The target was a nucleotidyltransferase from Microbacteriaceae, or possibly one domain of it: MTHATDIVSVWTDKGRPIRLVWRGTRYVVTDRPTPLQKTAWHDALTHPAGKLAGWRFQGCSVADGDVRMFDVRPNADGGWDLLRTYS

The starting design was a 64-residue minibinder: QMSLKEMVEAIKYYRYKVKNQAKEMSKIARENSIKFLRKILKSKELSPELRKEALEIIEELKKR

The site lay across the target's strands, where V67, M69 and Y86 offered a largely nonpolar surface alongside R56, Q58 and D66, and extended to a loop running from T30 to P33. The binder faced it mainly with its first two helices. All structures and outcomes here came from computational prediction, and none was measured experimentally. Each round applied one or more swaps to the best binder so far, the incumbent.

## Round 1: M2E+F36L+K39R

In the starting design, M2E+F36L+K39R seemed highly unfavorable to predicted binding. Binder M2 and F36 had both rested against target Y86 and S87, with F36 also covering V67 to M69, while binder K39 paired with target D66. The variant could not be placed reliably, leaving its contacts and each swap's share of the damage unknown.

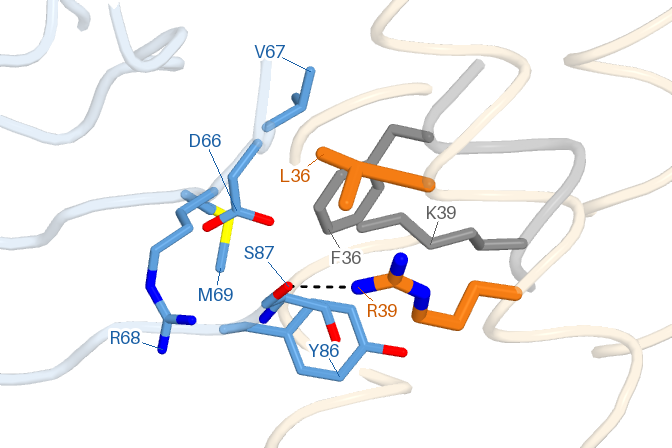
F36L+K39R near target D66, V67, M69 and Y86, with old side chains in gray, new ones in orange and target residues in blue. Throughout, dashed lines are the polar contacts of just the one model drawn; the text goes by what most predictions agree on, which may be fewer bonds.

## Round 2: A10E

Predicted binding under A10E was severely impaired. The alanine, in the first helix, had only grazed target M69 and Y86, and no dependable complex emerged with glutamate. A longer, charged side chain probably could not be accommodated beside that nonpolar surface.

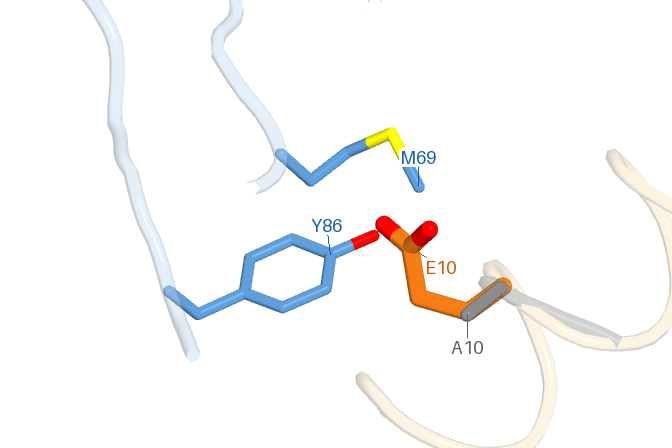
A10E laid onto the incumbent's pose, beside target M69 and Y86.

## Round 3: Q1S+A29S

Against the incumbent, the Q1S+A29S variant was predicted to bind tighter, and it was carried forward. Binder position 1 went from no lasting contact to brushing target S87. In the second helix, A29 had skimmed target T30 and Q58, whereas serine hydrogen-bonded to the T30 backbone. Closer engagement of that loop may have helped, although neither swap was tested alone.

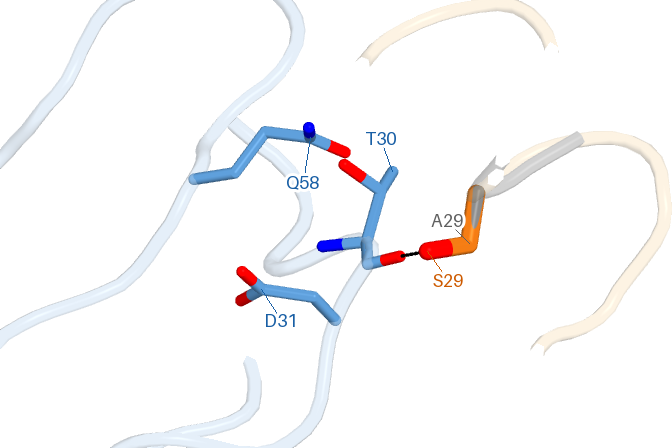
A29S with target T30, D31 and Q58.

## Round 4: M2Q+E9Q+Q21R

M2Q+E9Q+Q21R appeared to weaken modelled binding greatly. Binder M2 had lain against target Y86 and S87, binder E9 had formed a salt bridge with target R56, and binder Q21 had leaned on target R32. No trustworthy pose remained. Lost nonpolar contact, lost charge pairing and repulsion between arginines were all possible causes.

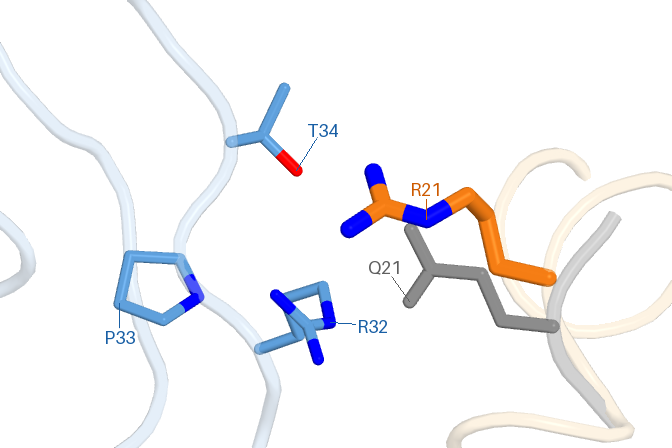
Q21R with target R32, P33 and T34.

## Round 5: N32H+S33L+K39S

Placed in the incumbent, N32H+S33L+K39S seemed strongly unfavorable to predicted binding. Binder N32 had contacted target C60 and V67, binder S33 had hydrogen-bonded to target Q58, and binder K39 had reached target D66, V67 and S87. Leucine lacks a hydroxyl and serine lacks lysine's charge and reach, but the variant's position was too uncertain to show what had mattered.

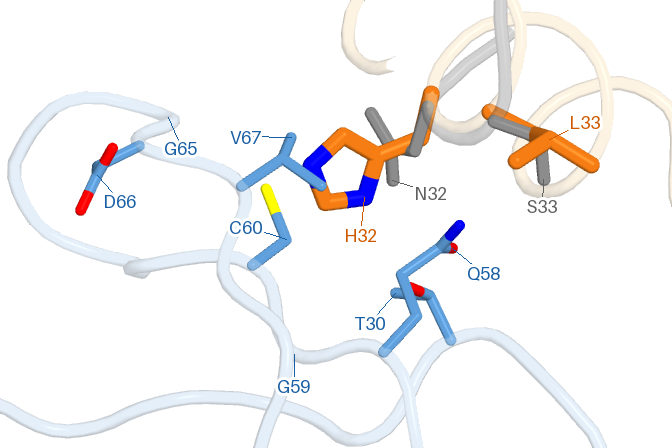
N32H+S33L laid onto the incumbent's pose, near target T30, Q58, C60 and V67.

## Round 6: S33Y

Under S33Y, computed binding to the target was greatly impaired. The serine's hydrogen bond to target Q58 disappeared, and the tyrosine instead pressed against Q58 and D31, hydrogen-bonding to the latter. These new contacts evidently did not compensate, suggesting that the space beside Q58 suited a small polar side chain.

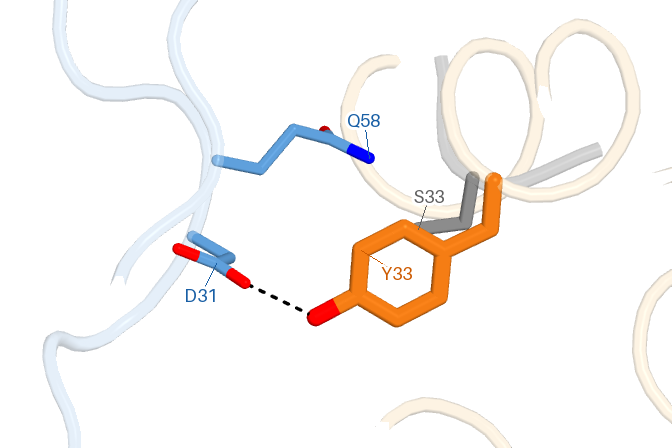
S33Y with target D31 and Q58.

## Round 7: N32L

The N32L variant was predicted to bind tighter than the incumbent and replaced it. Leucine kept the asparagine's contacts with target C60 and V67 and extended to T30, while binder K17 gained a salt bridge with target D31. Being similar in size to asparagine but nonpolar, leucine probably matched the cysteine, valine and threonine methyl group better.

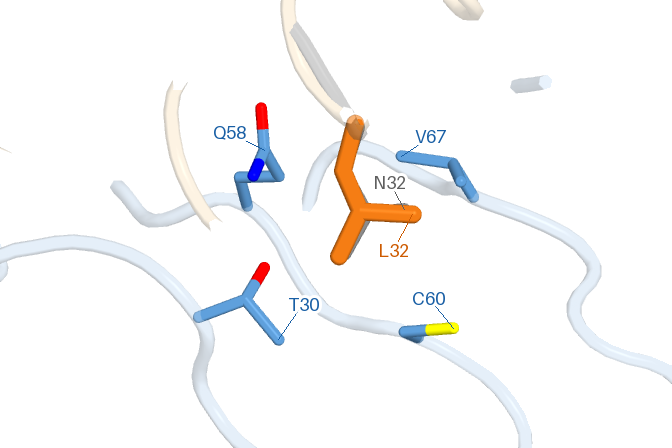
N32L among target T30, Q58, C60 and V67.

## Round 8: K35Q

K35Q appeared to have little effect on predicted binding, and the lysine was retained. Its hydrogen bond to the backbone of target G65 gave way to glancing contact with G65 and V67, implying that this bond contributed little.

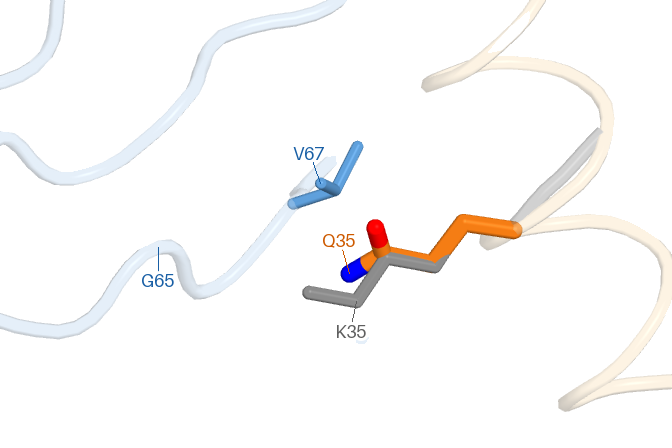
K35Q beside target G65 and V67.

## Round 9: K5F+K39R+R64Q

K5F+K39R+R64Q seemed favorable to modelled binding, and all three swaps were carried forward. Binder positions 5 and 64 made no persistent target contact before or after. R39 preserved the lysine's salt bridge with target D66 and hydrogen bond to the V67 backbone, and now lay against S87 and bonded to its backbone. Binder K35 exchanged its bond to target G65 for a salt bridge with D66 and contact with V67, and the backbone of binder S29 bonded to target Q58. Arginine's broad guanidinium group was a plausible source of the gain, though this round did not isolate it.

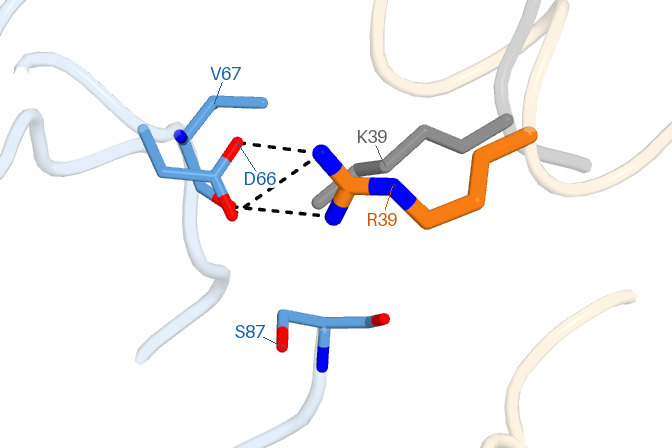
K39R with target D66, V67 and S87.

## Round 10: R39Y

Predicted binding under R39Y was sharply impaired. The arginine had engaged target D66, V67 and S87, whereas the variant had no credible placement. A neutral, rigid ring presumably could not replace a flexible cation beside an aspartate and backbone oxygens.

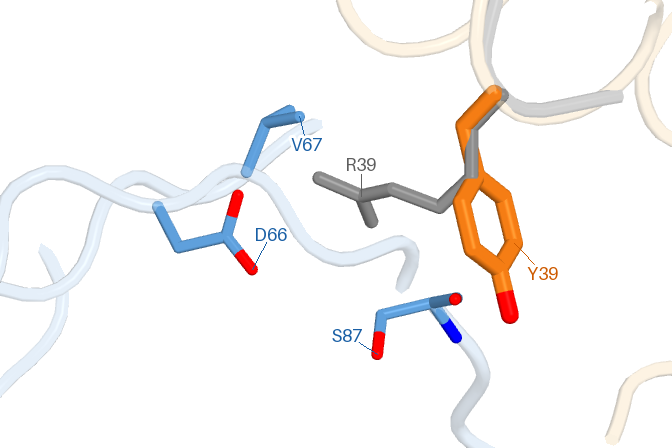
R39Y laid onto the incumbent's pose, near target D66, V67 and S87.

## Round 11: Y13K+L32M

Compared with the incumbent, the Y13K+L32M variant was expected to bind far more weakly. Binder Y13 had hydrogen-bonded to target D31 and lain against R56 and M69, while binder L32 had covered target T30, C60 and V67. The new arrangement was unresolved. Trading a ring for a positive charge near target R56 may have been costly, but the methionine could also have contributed.

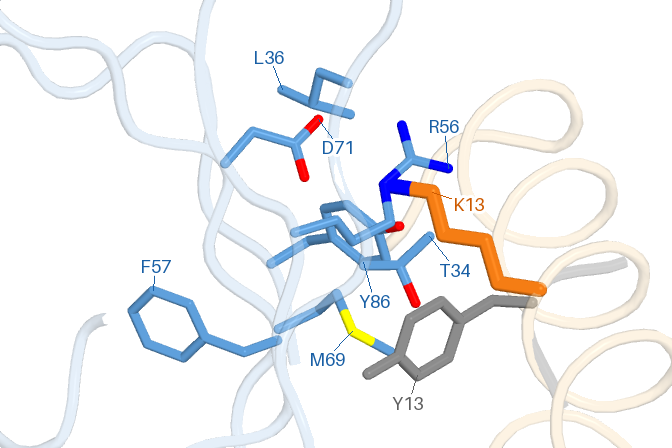
Y13K laid onto the incumbent's pose, near target T34, R56, M69 and Y86.

## Round 12: R39K+K44D

R39K+K44D appeared to impair predicted binding. Binder position 44, in a loop, had no stable target contact in either form. K39 still reached target D66, V67 and S87, but without the arginine's packing against S87, and the contacts that binder S29 and K35 had gained in round 9 were lost. This pointed to position 39, without excluding an effect of K44D.

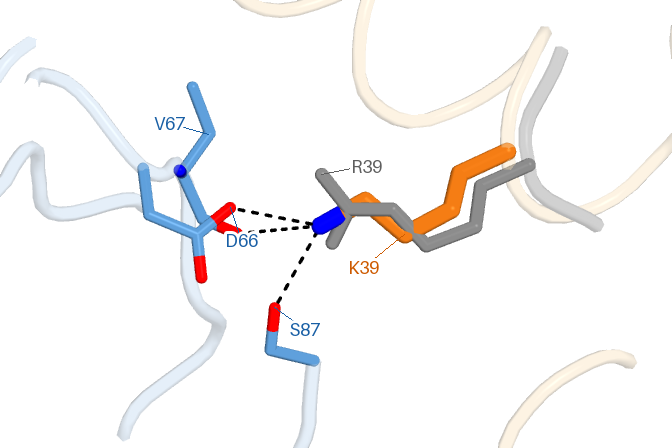
R39K with target D66, V67 and S87.

## Round 13: S29Y

S29Y seemed inconsequential for computed binding, so the serine stayed. Tyrosine gave up the hydrogen bonds to target T30 and Q58 and instead lay across T30, D31 and Q58. Binder F5 gained contact with target R84, while binder Y14, Q21 and L32 lost contact with target M69, R32 and T30, respectively. The gains and losses may have roughly cancelled.

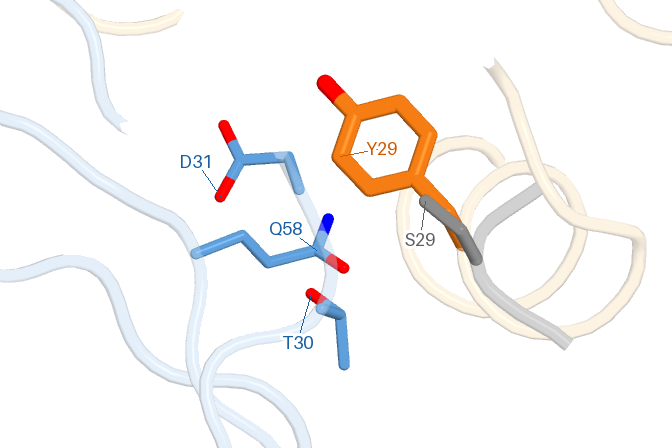
S29Y beside target T30, D31 and Q58.

## Round 14: E9Q+Y13K+K17R

Under E9Q+Y13K+K17R, modelled binding was heavily impaired. Binder E9 and Y13 had both engaged target R56, and binder K17 had contacted target D31 and hydrogen-bonded to T34 and the R32 backbone. No reliable complex was obtained. Removing an acid and adding a base near target R56 might have caused repulsion, but the individual effects were inseparable.

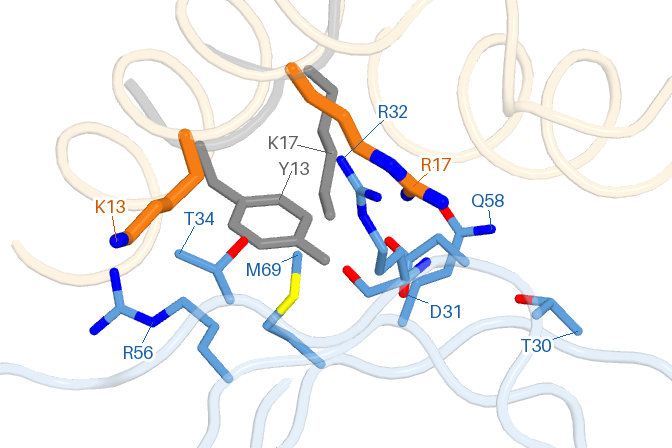
Y13K+K17R laid onto the incumbent's pose, near target D31, R32, T34, R56 and M69.

## Round 15: M2Y+K17I+F36A

The M2Y+K17I+F36A variant was predicted to bind much more weakly than the incumbent. Its position on the target was uncertain. Alanine removed the ring that had covered target V67 to M69, Y86 and S87, isoleucine could not supply the lysine's hydrogen bonds to target R32 and T34, and tyrosine added bulk where methionine had met Y86 and S87. Any of these could have contributed.

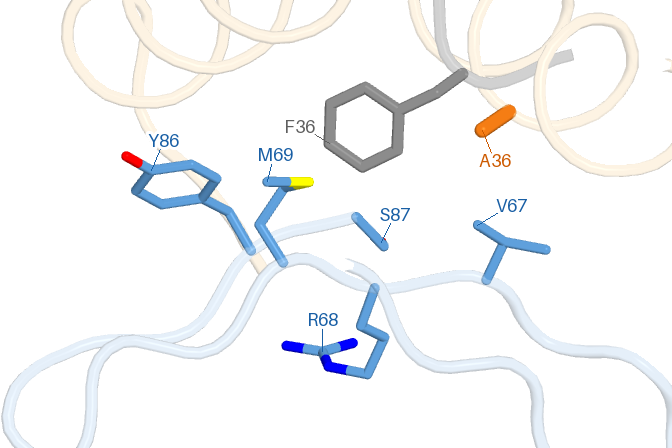
F36A with target V67, R68, M69, Y86 and S87.

## Round 16: R39K+K63A

R39K+K63A appeared to weaken predicted binding. Binder position 63, in the third helix, made no sustained target contact with either side chain. K39 hydrogen-bonded to target V67 and S87 but lacked the salt bridge with D66, and binder S29 and K35 lost the same contacts as in round 12. The recurrence alongside a different swap strengthened the inference that arginine was preferred.

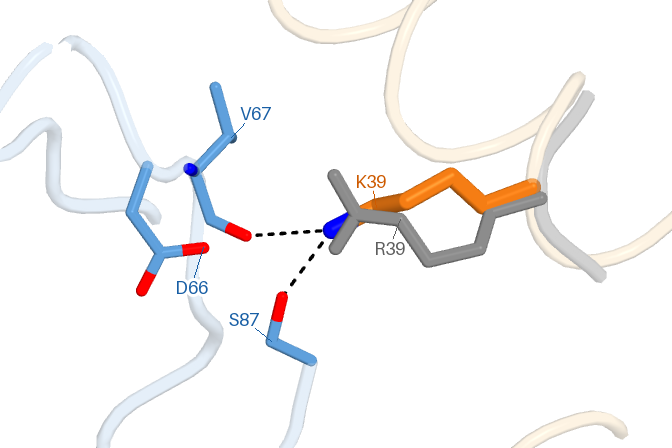
R39K beside target D66, V67 and S87.

## Round 17: F36I

F36I seemed highly unfavorable to modelled binding. Isoleucine still touched target V67, R68 and M69 but no longer reached Y86 or S87, and binder K35 lost its salt bridge with target D66. Nonpolar character alone was apparently insufficient, probably because spanning this surface took the length and flat face of the ring.

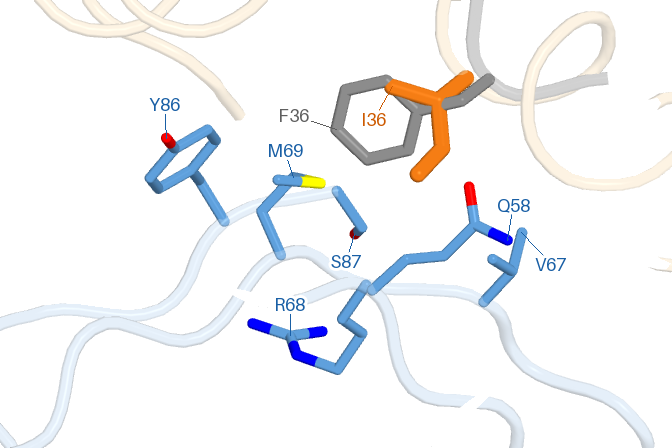
F36I among target V67, R68, M69, Y86 and S87.

## The resulting design and the target's preferences

The best design was that of round 9, carrying Q1S+K5F+A29S+N32L+K39R+R64Q, and it was predicted to bind far better than the start. Its sequence was: SMSLFEMVEAIKYYRYKVKNQAKEMSKISRELSIKFLRRILKSKELSPELRKEALEIIEELKKQ

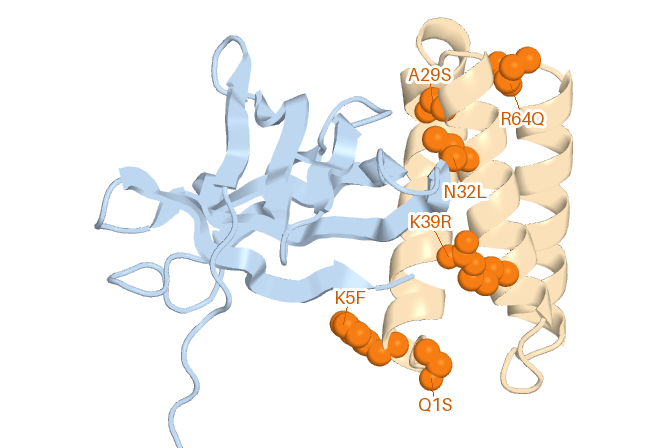
The final complex, with the target in pale blue, the binder in pale orange and side chains that differ from the start as orange spheres.

The predictions favored a second helix with nonpolar contacts bordered by polar ones. They preferred phenylalanine at binder position 36, spanning target V67, M69 and Y86, and leucine at 32, against target C60 and V67. Position 33 was best served by a small hydrogen-bonding residue facing target Q58, and 39 by a long cation, apparently arginine over lysine, facing target D66 and nearby backbone. Positions 29 and 35 were more permissive, accepting tyrosine and glutamine, respectively.

On the first helix, the predictions favored keeping alanine at position 10. The best design also retained an acid at 9 for target R56, tyrosine at 13 for target D31, R56 and M69, and lysine at 17 for the target loop, although these positions, like 2 and 21, were changed only in combination. Binder E6, Y14 and E24 made contacts but were never varied. The clearest things to avoid, each a large predicted loss on its own, were glutamate at 10, tyrosine at 33 or 39, and the shorter, branched isoleucine at 36.